Engineer: The target is a DNA repair protein from Serratia, possibly a single domain of it: MQQVNQIQSTINSYRKQGRIEDAQELQEENRDKLSQRKGLTATQKELRQLNNRIELVRIDRTLTAEQKRERIDRFMAQRNKLVQQAVERVNPYFNK

The starting nanobody, numbered sequentially along its chain, is: QVQLQESGGGLVQAGGSLRLSCTYSGQGSMIPKMGWFRQAPGKERETVATINFLDGSIQYADAVKGRFTISRDNAKDTVYLEMNSLKPEDTAVYYCASLSLNPDYRLVLNWGQGTQVTVSS

Backbone model:
Amino acid sequence: MQQVNQIQSTINSYRKQGRIEDAQELQEENRDKLSQRKGLTATQKELRQLNNRIELVRIDRTLTAEQKRERIDRFMAQRNKLVQQAVERVNPYFNK
Amino acid sequence: QVQLQESGGGLVQAGGSLRLSCTYSGQGSMIPKMGWFRQAPGKERETVATINFLDGSIQYADAVKGRFTISRDNAKDTVYLEMNSLKPEDTAVYYCASLSLNPDYRLVLNWGQGTQVTVSS
């Protein structure tokens, strides 16, 4: 959190000084760090787990088609909620 | 990686209409959200309209509400911006953008190259 805030503050300072190319270079060099705000790594793990659970349901020969659909629908709803929350946290252009 | 192609820009008289198109291709794992943005000379890029692919919700900037409509044709992998009652202050380069979830479950912002819209008085 603190290091990402310092990078963003430097980018903002470059822009105020009219150093647009320097700001763009620093932003591009740190794009991964600037996009890795709190909760992104945990969200990535949870999304991976949900996709794995969906796949395990699809191949489970002990489940009926209706049981598979019901479980997959529940997992997909959880996944969509996580993706929606991540969208809301990460991109200010899309959250006006 | 998602690729975006805009089309439909041009010169139009005030009060006129244009329809912008944005075709998306080159899939990651999913695209949860897309939108139209614009940048006039000397101004920051601003949001015009967004569409959420997960729940279908749509948002518009106040300046364009009631005049612009964003829509999606999933069969054609295309998002549209229908612009009616155009004003000189709508003059800008219009950009299509997407948030996509790549195979590593990271959200990636992709921009099109932009299409010029010029509204003459």

Analyst: All structures and binding outcomes here are computed, not measured.

Engineer: The first trial is Leu54Ile/Arg106Trp. Leu54 in CDR2 rests on the target's Val83 and Gln84, while Arg106 in CDR3 grazes its Gln44. What happens?

Analyst: The pair is predicted to impair binding and is dropped. The variant has no reliable placement on the target, and neither mutation can be blamed separately.

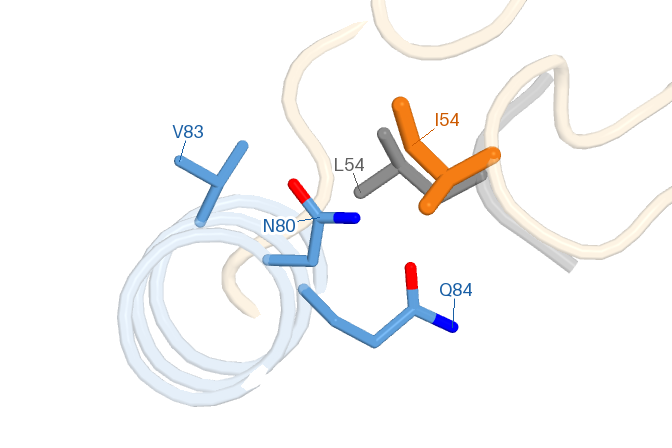
Leu54Ile overlaid on the earlier pose near Asn80, Val83 and Gln84, with the old side chain gray, the new one orange and target residues blue. The close-ups each come from a single predicted structure, whose polar contacts are dashed; the discussion ignores those that don't recur across predictions.

Engineer: What about Lys33Arg/Leu54Ile? Lys33 in CDR1 lies against the target's Phe94 and hydrogen-bonds to its backbone.

Analyst: That variant is predicted to bind more weakly, so the starting design stays. Both changes are chemically conservative, but the pose is too uncertain to explain the loss.

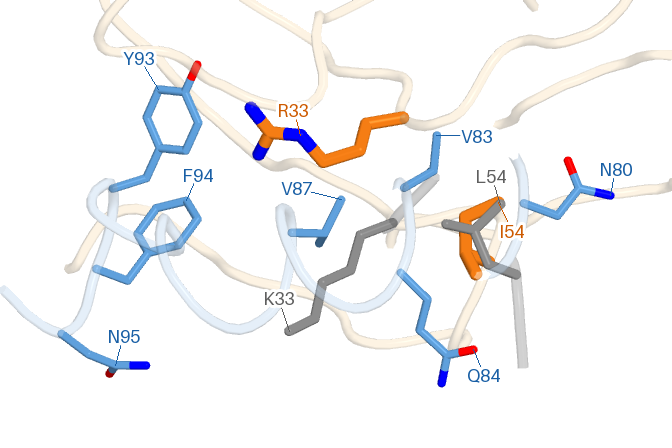
Lys33Arg/Leu54Ile with target residues including Val83, Gln84, Val87 and Phe94.

Engineer: And Ser98Gly/Leu107Met in CDR3? Ser98 just brushes the target's Phe94, and Leu107 covers its Ala86 and Val87.

Analyst: These are predicted to be damaging and are set aside. Both add flexibility, which might loosen the loop, but there is no dependable pose to support that idea.

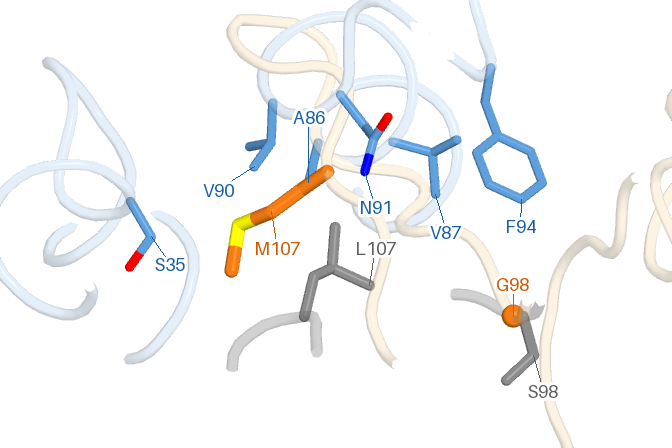
Ser98Gly/Leu107Met overlaid on the earlier pose near the target's Ala86, Val87 and Phe94.

Engineer: Next is Tyr105Gly. This CDR3 tyrosine lies along the target's Gln44, Leu47, Arg48 and Asn51, hydrogen-bonding to the last.

Analyst: It is predicted to improve binding greatly and becomes the best design so far. Gly105 hardly touches that helix, but the backbone of the binder's Asn102 now bonds to Asn51. The binder's Leu101 also reaches target Arg79, and its Arg45 meets target Tyr93. Losing the side chain probably lets the loop settle better.

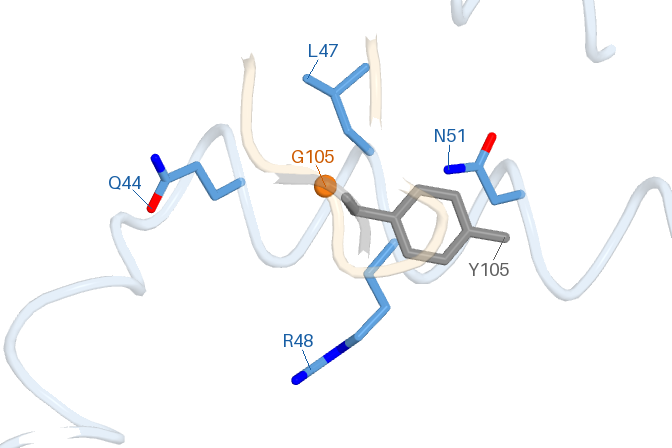
Tyr105Gly beside the target's Gln44, Leu47, Arg48 and Asn51.

Engineer: With Gly105 in place, how does Leu99Phe/Arg106Tyr fare? In CDR3, Leu99 contacts the target's Phe94, and Arg106 now hydrogen-bonds to the backbone of its Gly39.

Analyst: Weaker binding is predicted, so neither is kept. Phe99 spreads over the target's Val87, Val90, Asn91 and Phe94, while Tyr106 trades the hydrogen bond for contact with Gln44. The binder's Arg45 loses target Tyr93, and its Leu107 loses Val87. The rings may gain contacts at their neighbors' expense.

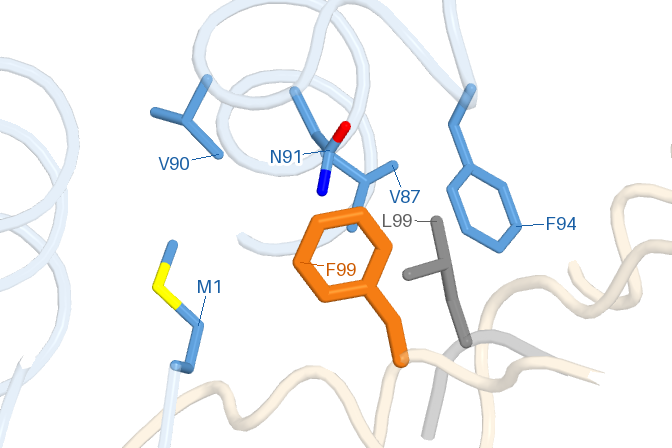
Leu99Phe with the target's Val87, Val90, Asn91 and Phe94.

Engineer: Consider Lys33Leu/Gln59Met. Lys33 touches the target's Val87 and Phe94 and bonds to the Phe94 backbone, while Gln59 in CDR2 skims its Lys96.

Analyst: The pair is predicted to be severely damaging and is discarded. Leu33 keeps the nonpolar contacts but cannot make that hydrogen bond, and Met59 finds no stable partner. The binder shifts, and its framework residues Phe37, Arg45 and Thr47 all lose target Tyr93. The polar tip at 33 may help position the binder, though this pair cannot prove it.

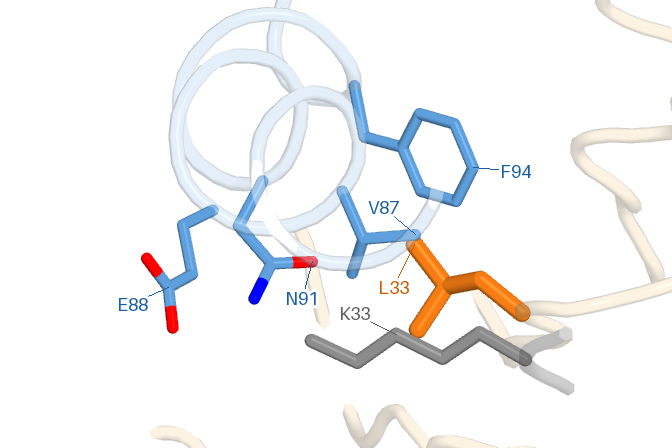
Lys33Leu with the target's Val87, Glu88, Asn91 and Phe94.

Engineer: What does Leu107Gly do, given that the leucine sits on the target's Ala86 and Val87?

Analyst: It is predicted to impair binding, so leucine stays. Glycine leaves that patch nearly bare, and the pose moves. Among the new contacts is a salt bridge from the binder's Lys33 to target Glu88, but the binder's Asp55 loses Gln84, its Leu101 loses Leu47 and its Arg45 loses Tyr93. Leu107 probably serves as a hydrophobic anchor.

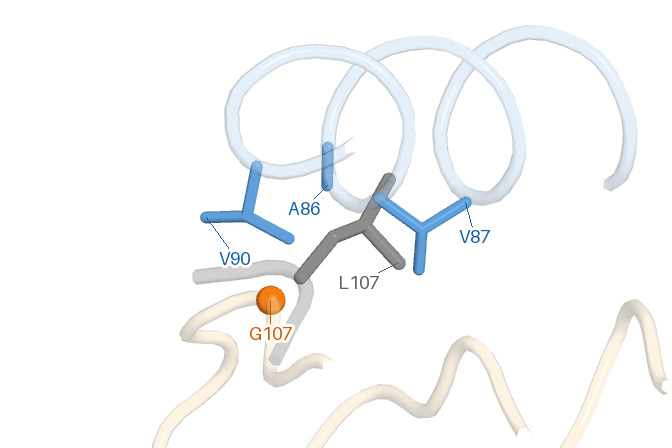
Leu107Gly near the target's Ala86, Val87 and Val90, with the old binder overlaid on the new pose.

Engineer: How about Leu54Pro/Asp55Phe in CDR2? Leu54 rests on the target's Asn80, Val83 and Gln84, and Asp55 hydrogen-bonds to Gln84.

Analyst: Much weaker binding is predicted, with no trustworthy pose, and both are dropped. Proline restricts the backbone and phenylalanine cannot replace aspartate's hydrogen bond, so either could be responsible.

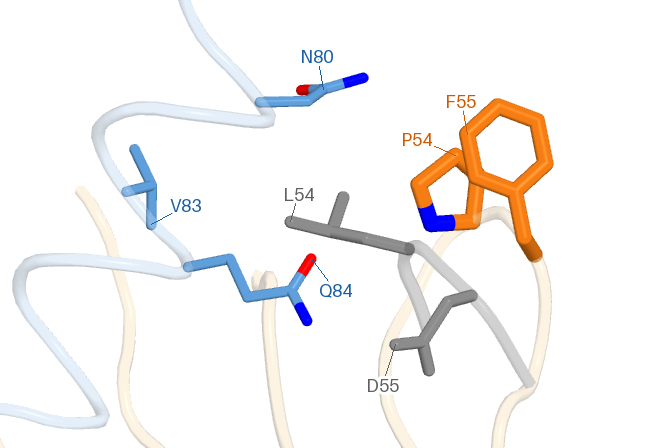
Leu54Pro/Asp55Phe with the target's Asn80, Val83 and Gln84.

Engineer: Then Ala97Ser, at the base of CDR3, where alanine touches the target's Phe94?

Analyst: It is predicted to be tolerated, without a gain, so alanine remains. Serine makes only faint contact with the ring, suggesting that this contact contributes little.

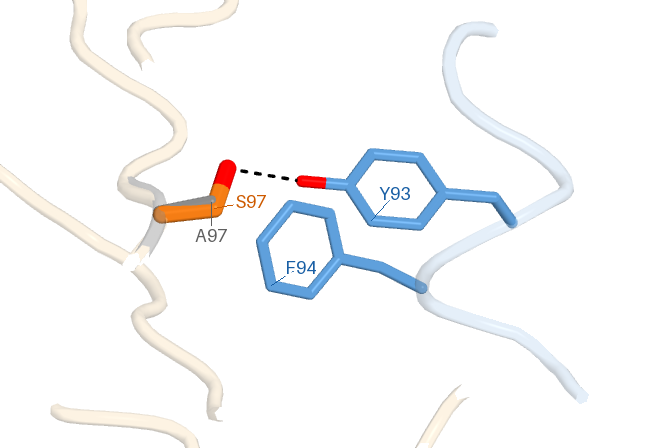
Ala97Ser near the target's Tyr93 and Phe94, with the old binder overlaid on the new pose.

Engineer: Now Leu54Ile/Gly105Tyr. Leu54 contacts the target's Asn80, Val83 and Gln84, and Gly105 barely reaches the helix from Gln44 to Asn51.

Analyst: This is predicted to bind more weakly than the best design so far, which stands. Ile54 keeps Val83 and Gln84 but loses Asn80. Tyr105 packs along the helix and hydrogen-bonds to Gln44 and Asn51, yet the contacts gained earlier by the binder's Arg45, Leu101 and Asn102 disappear. That reversal points to tyrosine as the likelier cause.

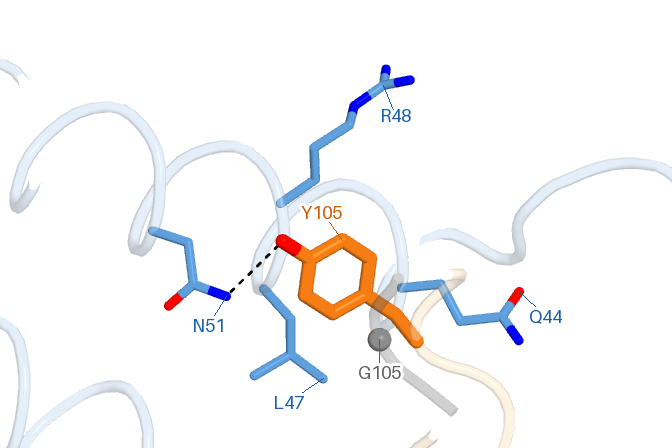
Gly105Tyr beside the target's Gln44, Leu47, Arg48 and Asn51.

Engineer: What if Ala97Val puts a larger group where alanine meets the target's Phe94?

Analyst: Binding is predicted to be about unchanged, and valine is not adopted. It still contacts Phe94, while the binder's Arg45 and Trp111 lose target Tyr93. The position seems to accept several small side chains.

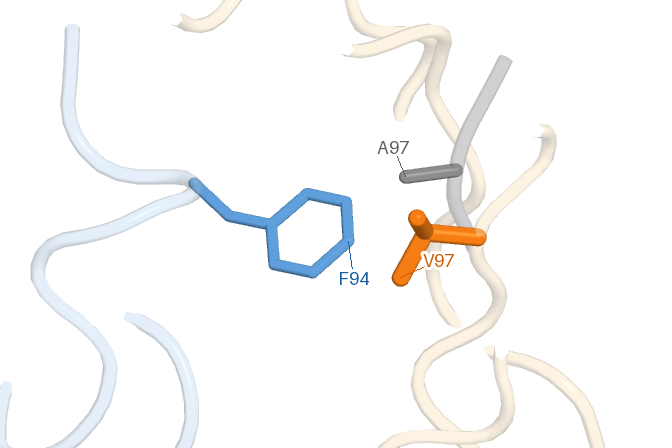
Ala97Val next to the target's Phe94.

Engineer: And Leu54Ser, replacing the leucine that lies over the target's Asn80, Val83 and Gln84?

Analyst: That is predicted to impair binding sharply, so it is not kept. No convincing pose emerges, but a small polar serine probably cannot cover the helix surface around Val83 as leucine does.

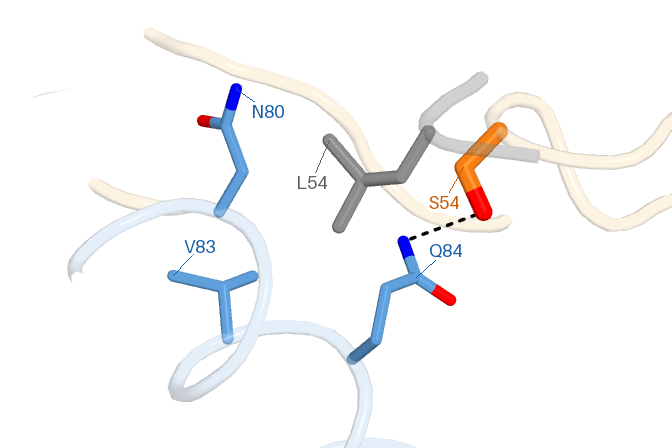
Leu54Ser with the target's Asn80, Val83 and Gln84.

Engineer: Leu109 in CDR3 also leans on the target's Phe94. How does Leu109Ile do?

Analyst: The swap is predicted to be neutral and is not carried forward. Ile109 touches the target's Phe94 and Asn91, and the binder's Gln59 gains contact with target Lys96. Either aliphatic shape appears to suit the ring.

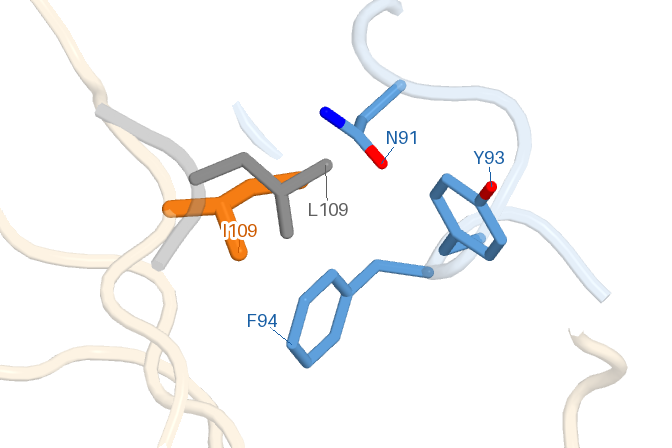
Leu109Ile with the target's Asn91, Tyr93 and Phe94.

Engineer: What about Gly105Leu, where glycine scarcely contacts the target's Gln44, Leu47, Arg48 and Asn51?

Analyst: Leucine is predicted to be highly damaging, and glycine stays. The binder has no reliable placement, so crowding of the loop is only a possible explanation.

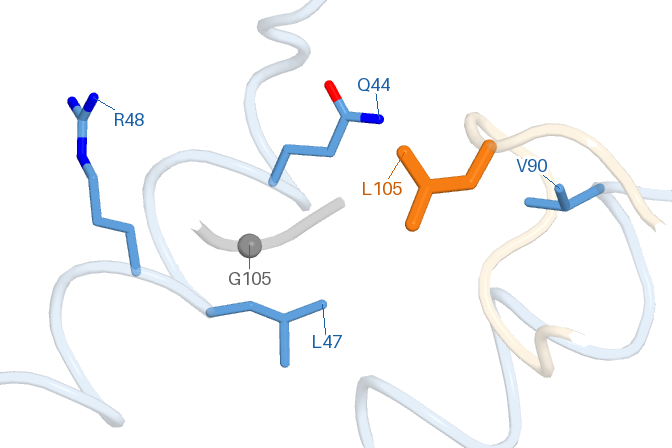
Gly105Leu overlaid on the earlier pose near the target's Gln44, Leu47 and Arg48.

Engineer: And Asn102His/Gly105Phe? The backbone of the binder's Asn102 bonds to target Asn51, which Gly105 only grazes.

Analyst: The variant is predicted to bind far more weakly and is discarded. Two added rings might disturb CDR3, but the pose is uncertain and their effects cannot be separated.

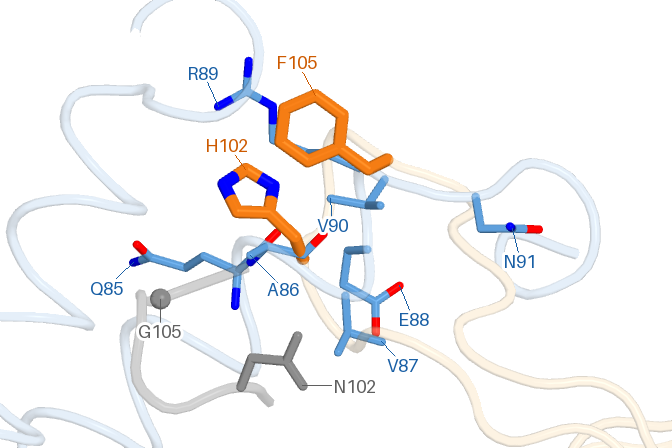
Asn102His/Gly105Phe overlaid on the earlier pose, with the target's Gln85 through Asn91.

Engineer: Gly105Ala adds just a methyl group to the glycine skirting the target's Gln44 and Leu47. What follows?

Analyst: It is predicted to impair binding heavily, with no dependable pose, so Gly105 remains. Bulk alone is an unlikely explanation, since tyrosine costs less. The loop may prefer a backbone shape that glycine adopts most easily, with tyrosine partly compensating through its own contacts.

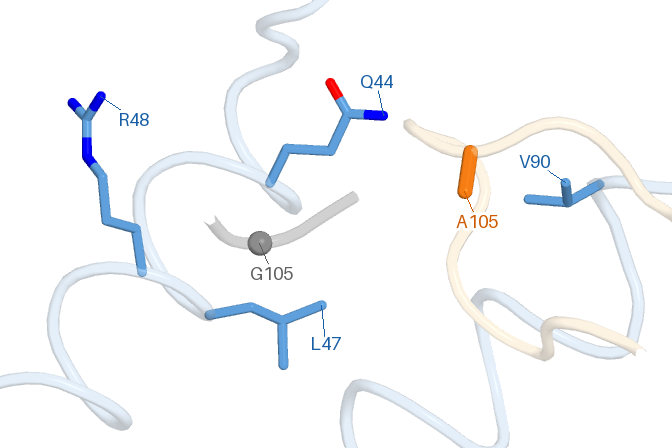
Gly105Ala overlaid on the earlier pose near the target's Gln44, Leu47 and Arg48.

Engineer: In CDR2, Asn52 hydrogen-bonds to the target's Gln84. What does Asn52Thr do?

Analyst: Threonine is predicted to be damaging and is dropped. It hardly reaches Gln84, probably because its hydroxyl sits closer to the backbone than asparagine's amide does.

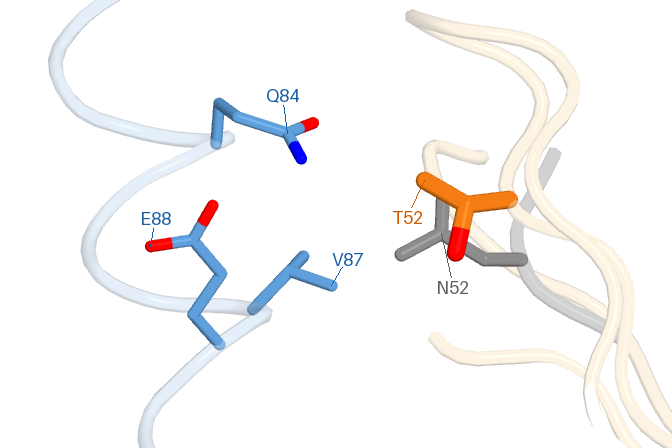
Asn52Thr with the target's Gln84, Val87 and Glu88.

Engineer: What about Lys33Arg/Leu54Ile on the Gly105 design? Lys33 touches the target's Val87 and Phe94 and bonds to the Phe94 backbone, while Leu54 covers its Asn80, Val83 and Gln84.

Analyst: Here the pair is predicted to be advantageous, and both are kept. Arg33 retains Val87 and Phe94 but hydrogen-bonds to Gln84 instead, and Ile54 keeps leucine's partners. The binder's Ser29 gains a bond to target Asn51, and its Leu109 reaches Tyr93, while its Met30, Pro32 and Arg45 lose Val83, Val87 and Tyr93, respectively. Arginine's longer reach may help, but neither mutation is isolated. The same pair is predicted to impair binding alongside Tyr105, so its value seems to depend on CDR3.

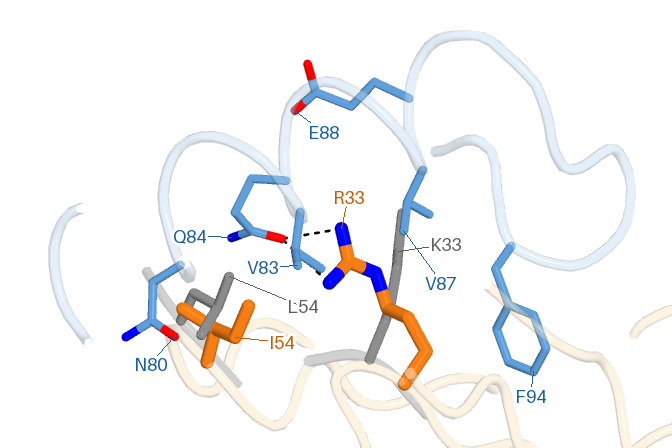
Lys33Arg/Leu54Ile with the target's Asn80, Val83, Gln84, Val87, Glu88 and Phe94.

Engineer: Which design is best overall?

Analyst: The one carrying Lys33Arg/Leu54Ile/Tyr105Gly. It is predicted to bind much more tightly than the start, with moderate confidence in the modelled interface. Its sequence is: QVQLQESGGGLVQAGGSLRLSCTYSGQGSMIPRMGWFRQAPGKERETVATINFIDGSIQYADAVKGRFTISRDNAKDTVYLEMNSLKPEDTAVYYCASLSLNPDGRLVLNWGQGTQVTVSS

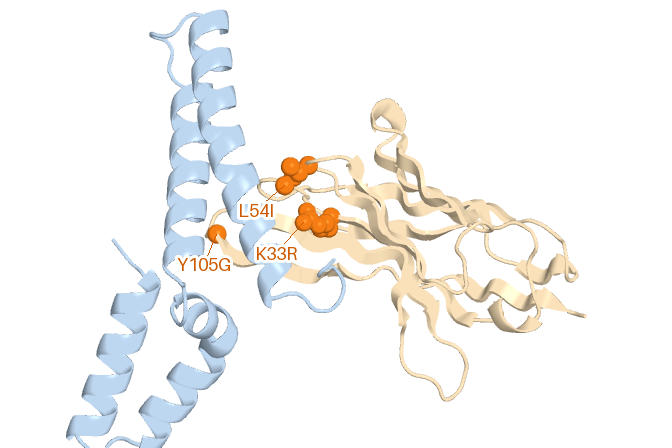
The whole final complex, with the target pale blue, the binder pale orange and side chains that differ from the start as orange spheres.

Engineer: So what does this target want from a binder?

Analyst: The predictions favor nonpolar cover for the target's Tyr93 and Phe94, supplied by the binder's Phe37, Leu99, Leu109 and Trp111, with some freedom at 97 and 109. On the nearby target helix, they favor leucine at binder position 107 over Ala86 and Val87, and leucine or isoleucine at 54 over Val83. Target Gln84 takes hydrogen bonds from the binder's Arg33, Asn52 and Asp55, so those positions suit polar groups with enough reach.

Glycine is favored at binder position 105, apparently letting Leu101 lie against the target's Leu47 and Arg79 while the loop backbone bonds to its Asn51. The predictions argue against a side chain at 105, serine at 54, threonine at 52 and glycine at 107. More tentatively, since they appear only in pairs, they also disfavor nonpolar replacements at 33 and 55 and aromatic rings at 99 and 106.